Changing an antibody, step by step, against a Vulcanisaeta protein

The target is a heavy metal-binding domain-containing protein from Vulcanisaeta, possibly a single domain of it: MTKIVHVRKFIPLNVSVGQLVRGVEFDVALNRLDESLSKALSELSNIAGSRNIRQVGINISNVSLGNVSGILIIAYALVDEDDETRKGGD

The starting antibody Fv, with heavy (HC) and light (LC) chains each numbered sequentially, is: VH: EVQLVQSGAEVKKPGASVKVSCKASGYNVTNYFYHWVRQAPGQGLEWIGGILSMLGVIKYRRKFQGRVTMTADTSTSTVYMELSSLRSEDTAVYYCTRGRYINGDVALAYWGQGTLVTVSS VL: DVQVTQSPSSLSASVGDRVTITCRSSQSISESNGKIYRSWYLHKPGKAPQLLIYGASNLLSGVPDRFSGSGSGTDFTLTISSLQPEDFATYYCLQLTSNDGTFGQGTKVEIK

Co-folded model of the target and the binder:
């Protein structure tokens, strides 16, 4: 049986002020993106890494969630899941 | 059947490097997370790190950062651990191991036979 | 790094005794940022470690039912209900989080 497992991270980017703040805000956002992506892949490896991984992917999107806008990261893996593991192991 | 076969024993001098191999029986090694664990004489088991090559994820215990490198080779179905700047306290049996997914949990079910690395003057 | 403290470090016991070994993690399951996997291993000199318990409390198929595990929060235990001659070995707990593993220090179970 093949299944999709995923990890989601959201980076809120509420910027209310001008260009100088924008410069600092962009640097902060880039560091947070790097950290969040690394963490997402690490967590995905924990979820998926003991099953055969057939395919991986990363989606990075700008989204609005209520009054908050930001970057949504979805890291996913298509894995083989053996139904026999649900019957008390071997 | 999952089988992990490791390279033979090594004797090294302080300051040298050692590269231990772990061949998985006919599987693509980049698709699983492989762990390395060691046991020094009279000591307990110590997790060193691991690699899931397909995701580009490599994790090292802080103690080993800067001295350890883990790689995988799909053409030979082999994972490697290289430890540099060897010290006498690095004398240990080194194990490769792979997790097994069992009913929503993960545990280290598959182990190589171990590789003795002796560091002596 | 996550710390896992295992106790006792050694014990002397006789065949038929009940043995309990405890591990305590510096990280609670309720405080984790991902999945936490807890397992127990038996290790004899010259052999690779052998998995006994996965998911803190689940007995691996083929392992004798005298072995059991339990745990919640930061604490998890291994119990051997009636020690057998083949059970004299060193036992380790393991906590895996996001492929970051920490073994307990080990418990050597010796014949009294």
């Amino acid at each position: 049986m093949t299944k999709i497992v995923h990890v989601r991270k959201f980076i809120p980017l509420n910027v209310s002020v001008g260009q100088l703040v924008r410069g600092v805000e962009f640097d902060v956002a880039l560091n947070r993106l790097d950290e969040s992506l690394s963490k997402a892949l690490s967590e995905l490896s924990n979820i998926a890494g003991s099953r055969n991984i057939r395919q991986v992917g990363i989606n990075i999107s700008n989204v609005s969630l209520g009054n908050v806008s930001g970057i949504l990261i979805i890291a996913y893996a298509l894995v083989d899941e053996d139904d026999e593991t649900r019957k008390g192991g071997d | 059947e999952v089988q992990l076969v490791q390279s033979g024993a090594e004797v090294k001098k302080p300051g040298a490097s050692v590269k231990v191999s772990c061949k998985a029986s006919g599987y693509n090694v980049t698709n699983y997370f492989y762990h390395w664990v060691r046991q020094a004489p009279g000591q307990g088991l110590e997790w060193i790190g691991g690699i899931l090559s397909m995701l580009g994820v490599i994790k090292y215990r802080r103690k080993f950062q800067g001295r350890v490198t883990m790689t995988a080779d799909t053409s030979t179905s082999t994972v490697y651990m290289e430890l540099s700047s060897l010290r006498s306290e690095d004398t240990a049996v080194y194990y490769c191991t792979r997790g097994r997914y069992i009913n929503g949990d993960v545990a280290l079910a598959y182990w190589g036979q171990g590789t003795l690395v002796t560091v002596s003057s | 790094d996550v710390q896992v403290t295992q106790s006792p470090s050694s014990l002397s016991a006789s065949v038929g005794d009940r043995v309990t070994i405890t591990c305590r993690s510096s990280q609670s399951i309720s405080e984790s940022n991902g999945k936490i996997y807890r397992s127990w291993y038996l290790h004899k000199p010259g052999k690779a470690p052998q998995l006994l318990i996965y998911g803190a409390s689940n007995l691996l198929s083929g392992v004798p039912d005298r072995f059991s595990g339990s745990g919640s929060g930061t604490d998890f235990t291994l119990t051997i209900s009636s020690l057998q001659p083949e059970d004299f070995a060193t036992y380790y707990c393991l906590q895996l989080t996001s492929n970051d593993g920490t073994f307990g220090q080990g418990t050597k179970v010796e014949i009294k």

All structures and outcomes here are computed predictions about the interface, not measurements.

What do LC K35->V and LC T97->S do together?

Result: The pair ranks better than the start and becomes the running best. LC K35 only grazes target N46, whereas the valine's backbone hydrogen-bonds to it, and LC Y37 gains a bond to that residue's backbone. LC position 97 stays marginal. A closer fit against the target helix may explain the gain, though neither change is tested alone.

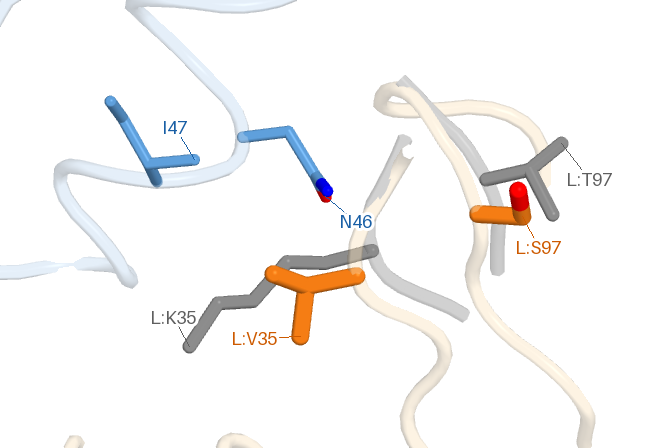
LC K35->V and LC T97->S near target N46 and I47, with old side chains gray, new ones orange and target residues blue. In every panel, a dashed line is a polar contact in that particular model; the discussion ignores those that don't recur across predictions.

How do LC Y37->L and LC N99->Q fare?

Result: They rank worse than the running best. LC Y37 hydrogen-bonds to target N46, and LC N99 to target S42 and S45. The variant cannot be placed reliably, but leucine lacks the hydroxyl and glutamine has a longer reach, so either could disturb these bonds.

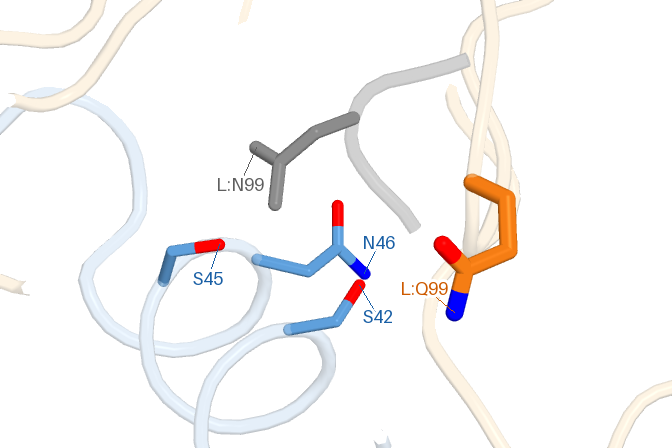
LC N99->Q, overlaid on the earlier pose, near target S42, S45 and N46.

What about HC L55->N with HC G99->N?

Result: The calculation strongly disfavors them. HC L55 rests against target L44, S45, I53 and V56, a largely hydrophobic patch, while HC G99 just brushes target S50. No dependable pose emerges. A polar amide probably suits that patch poorly, although replacing the flexible glycine could also hurt.

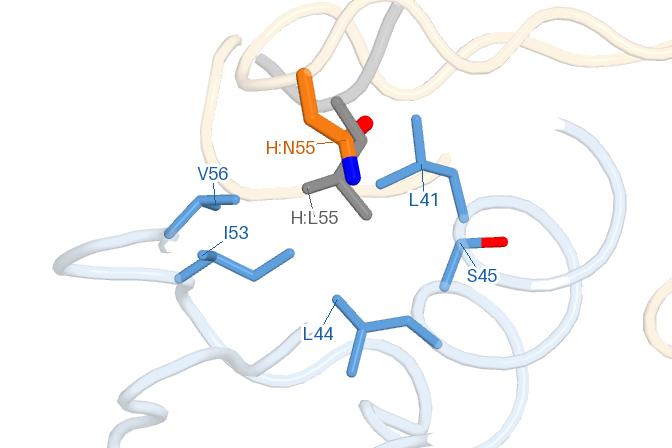
HC L55->N, overlaid on the earlier pose, among target L44, S45, I53 and V56.

What happens with HC L55->W alone?

Result: This change is expected to reduce affinity sharply. Tryptophan is hydrophobic too, yet the leucine's packing gives way to an uncertain pose. The patch around target L44 and V56 may have no room for so large a ring.

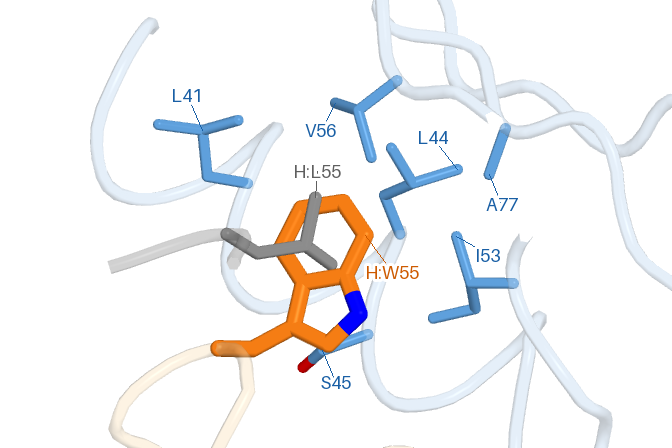
HC L55->W beside target L41, L44, I53 and V56.

Where do HC Y32->G and LC S97->M leave the design?

Result: It ranks far worse. HC Y32 lies against target R51 and N52, and glycine has no side chain to replace that surface. Methionine adds bulk where LC S97 hardly reaches target N46. Without a trustworthy pose, either could be responsible.

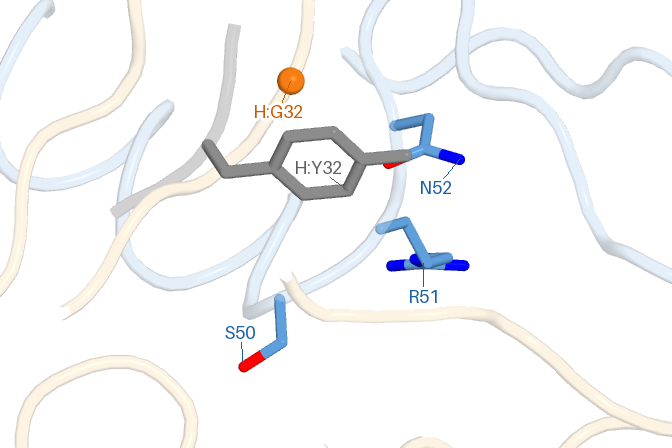
HC Y32->G near target S50, R51 and N52.

What is the effect of HC R100->S?

Result: The step is heavily disfavored by the calculation. In the running best, HC R100 makes only glancing contact with target S50 and T85, and the serine variant has no reliable placement. These contacts do not explain so large a loss.

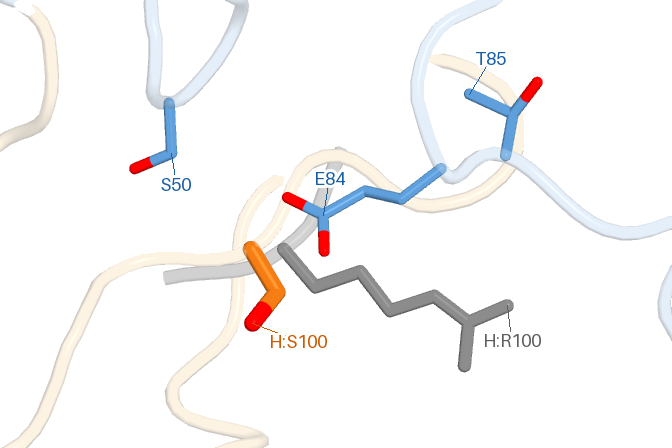
HC R100->S near target S50, E84 and T85.

How does HC Y32->R compare?

Result: It is expected to enhance affinity and joins the running best. Arginine keeps the tyrosine's packing against target R51 and N52, adding a hydrogen bond to the backbone of target S50 and a salt bridge to target D82. Its long stem and positive tip seem to suit a site with acidic residues nearby. The gain comes despite lost hydrogen bonds from LC S98 to target N46 and LC N99 to target S45.

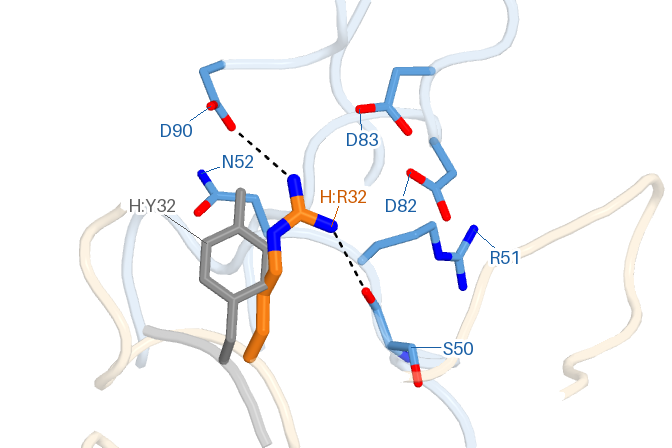
HC Y32->R with target S50, R51, N52 and D82.

What comes of HC N31->E plus HC M54->V?

Result: The combination ranks far worse. Both original residues meet target I53, HC N31 through a backbone-to-backbone hydrogen bond and HC M54 through packing. The new arrangement is uncertain, but the added charge or the shorter, branched valine might unsettle that contact.

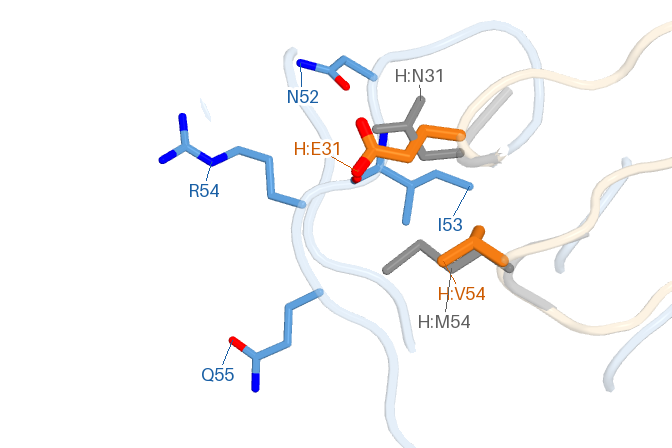
HC N31->E and HC M54->V near target N52, I53 and R54.

And HC K59->S together with LC V35->M?

Result: Predicted affinity falls steeply. HC K59 hydrogen-bonds to target S42, while LC V35 bonds through its backbone to target N46 and leans on target I47. Serine may be too short or methionine too long, though there is no convincing pose to check.

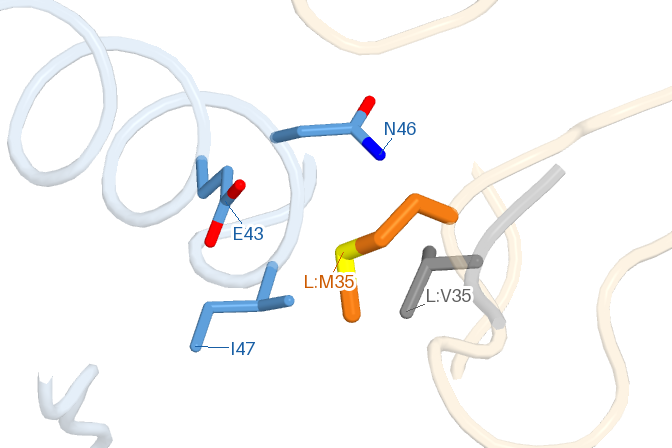
LC V35->M, overlaid on the earlier pose, near target E43, N46 and I47.

What does HC Y101->R do?

Result: It is strongly disfavored by the calculation. The tyrosine packs against target G49 and R51 and hydrogen-bonds to the latter. Arginine forms hydrogen bonds with target G49 and D83 and a salt bridge with target D82, but also puts positive charge beside target R51. The pose shifts, and HC R32 loses its packing on target R51 and trades target D82 for D83. Repulsion and rearrangement plausibly outweigh the new bonds.

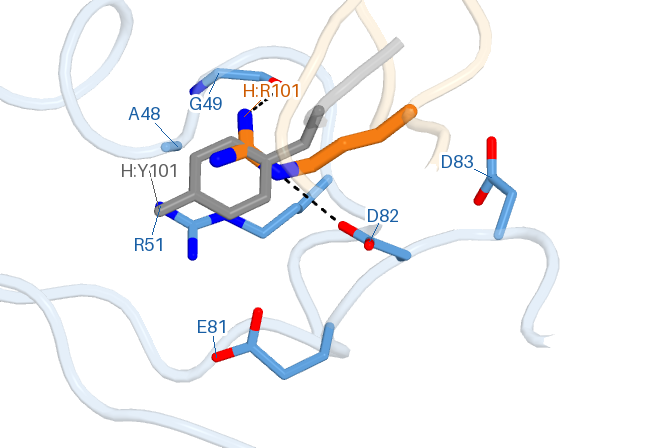
HC Y101->R with target G49, R51, D82 and D83.

How do HC G26->A and HC R32->L turn out?

Result: They rank far below the running best. HC G26 has no consistent target contact, whereas HC R32 makes a hydrogen bond and a salt bridge that a leucine side chain cannot. That loss is a likely cause, but the pose is unresolved and alanine could also strain the antibody loop.

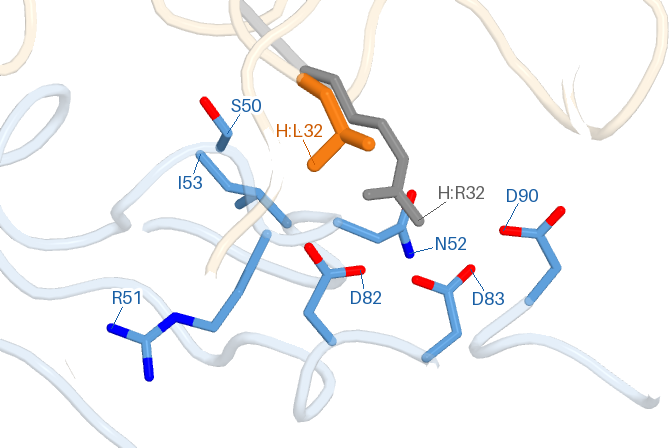
HC R32->L, overlaid on the earlier pose, near target S50, R51, N52 and D82.

What follows from HC M54->Y?

Result: The change is expected to reduce affinity greatly. The flexible methionine sits against target I53, while the tyrosine variant finds no clear placement. A rigid ring may be hard to accommodate here.

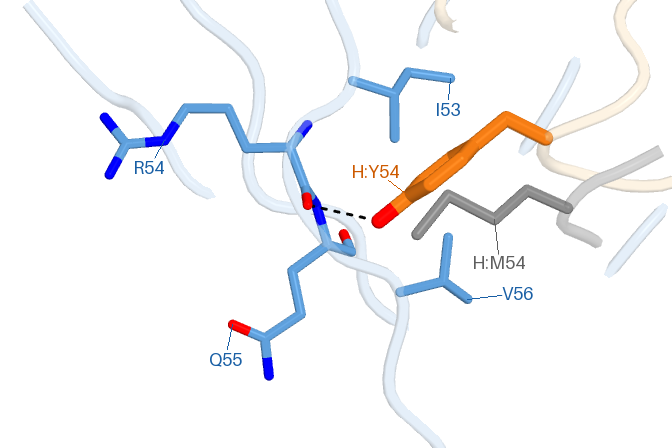
HC M54->Y beside target I53, R54 and V56.

What happens with LC G34->V and LC S98->G?

Result: The calculation favors the pair, and both enter the running best. LC V34 gains a faint contact with target N46, while LC G98 gives up the serine's packing on target S42, E43 and N46, merely skimming the last.

Nearby, LC N99 gains hydrogen bonds to the side chain and backbone of target S45, and HC K59 switches from target S42 to N46. The salt bridge from HC R32 to target D82 and the backbone bond from LC V35 to target N46 are lost. The benefit may be indirect, with neighbors settling better on the helix.

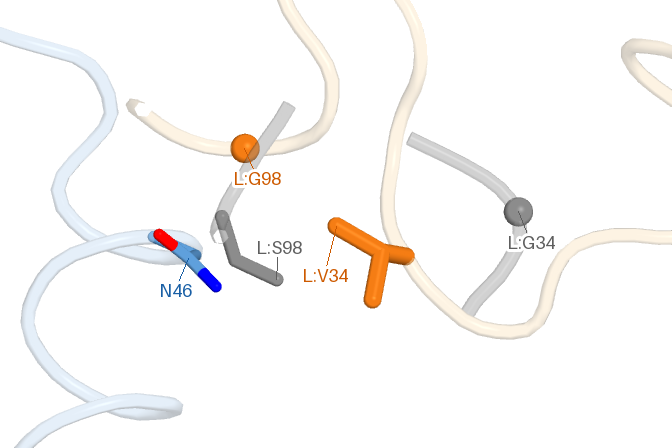
LC S98->G and LC G34->V near target N46, with the old binder overlaid on the new pose.

How does HC L52->Y fare?

Result: It ranks worse. Tyrosine keeps the leucine's contacts with target S45 and I53, adds target A48 and S50, and hydrogen-bonds to the backbone of target R51. However, the pose moves, costing HC N31 a hydrogen bond and packing with target I53, and HC V57 its contact with target S42. The new contacts apparently do not repay those losses.

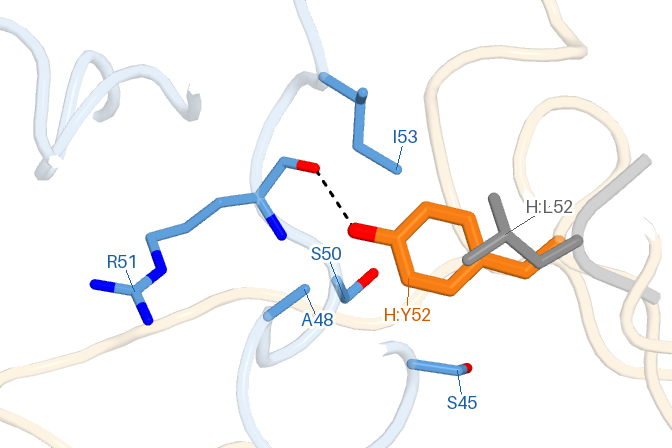
HC L52->Y among target S45, A48, S50, R51 and I53.

What about HC M54->L?

Result: The ranking is about level, so the running best keeps methionine. Leucine preserves the contact with target I53 and also reaches target V56. Unlike tyrosine, it seems similar enough in size and character to stand in.

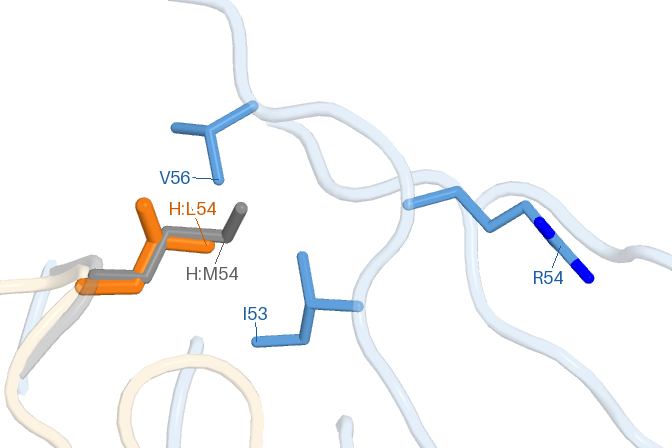
HC M54->L beside target I53, R54 and V56.

Where do HC V57->T and HC Y101->F lead?

Result: Together they are expected to reduce affinity substantially. Threonine hydrogen-bonds to target S45 but loses the valine's packing on target L41 and S42. Phenylalanine lies against target R51 and E81 without the tyrosine's hydrogen bond. HC K59 and LC N99 also each lose a bond to target N46. Both changes look conservative, and their effects cannot be separated.

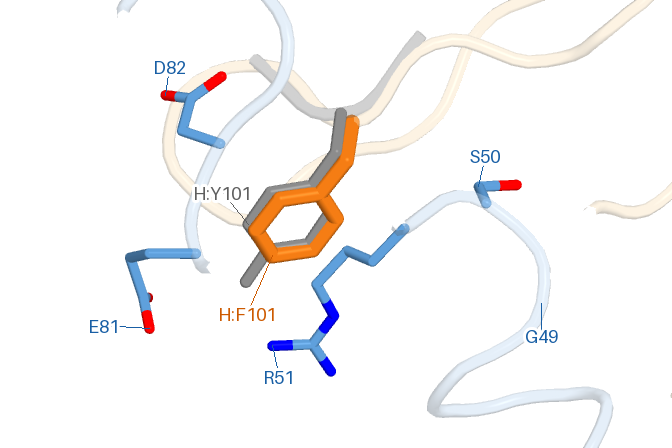
HC Y101->F near target G49, R51 and E81.

What do HC G99->D and HC Y101->D bring?

Result: This variant ranks far worse. HC G99 sits just within reach of target S50, and HC Y101 covers target G49 and R51. Aspartate might seem a natural partner for that arginine, but no credible pose appears. Losing the ring, losing the glycine or adding negative charge near the target's acidic loop could each contribute.

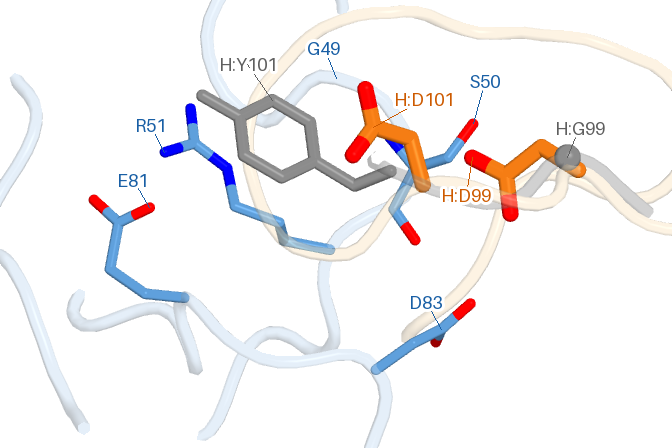
HC G99->D and HC Y101->D, overlaid on the earlier pose, near target G49, S50, R51 and E81.

The overall best design carries HC Y32->R, LC G34->V, LC K35->V, LC T97->S and LC S98->G. It ranks far better than the start, and its interface is predicted with moderate confidence.

Its sequence is: VH: EVQLVQSGAEVKKPGASVKVSCKASGYNVTNRFYHWVRQAPGQGLEWIGGILSMLGVIKYRRKFQGRVTMTADTSTSTVYMELSSLRSEDTAVYYCTRGRYINGDVALAYWGQGTLVTVSS VL: DVQVTQSPSSLSASVGDRVTITCRSSQSISESNVVIYRSWYLHKPGKAPQLLIYGASNLLSGVPDRFSGSGSGTDFTLTISSLQPEDFATYYCLQLSGNDGTFGQGTKVEIK

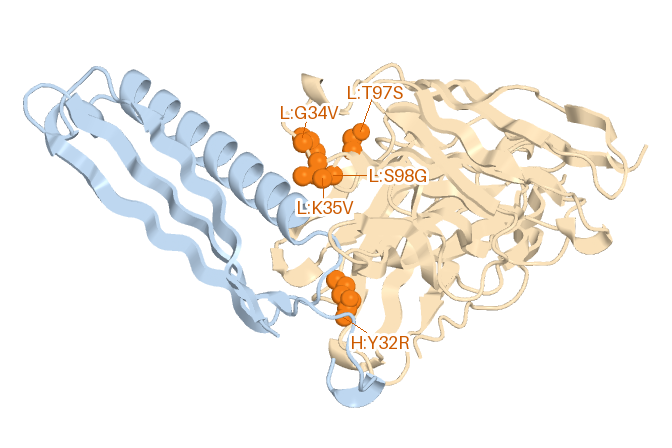
The final complex, with the target pale blue, the binder pale orange and side chains that differ from the start as orange spheres.

The predictions favor a binder that covers three neighboring areas. On the patch formed by target L41, L44, S45, I53 and V56, they favor medium-sized, nonaromatic hydrophobic side chains: HC L52, L55 and V57, with methionine or leucine at HC position 54. HC N31 adds a backbone pairing with target I53.

Along the target loop from G49 to N52, they favor packing combined with hydrogen bonding. HC Y101 does both with target R51, while HC R32 packs there and bonds to the backbone of target S50. In the final model, HC R32 and HC R98 also form salt bridges with target D83. At target S45 and N46 on the helix, the preferred designs keep the polar partners HC K59 and LC N99.

The calculation argues against large rings at HC positions 52, 54 and 55, arginine at HC position 101, and serine in place of HC R100. Extra contacts alone are a poor guide, since both steps that add them while shifting the pose rank lower.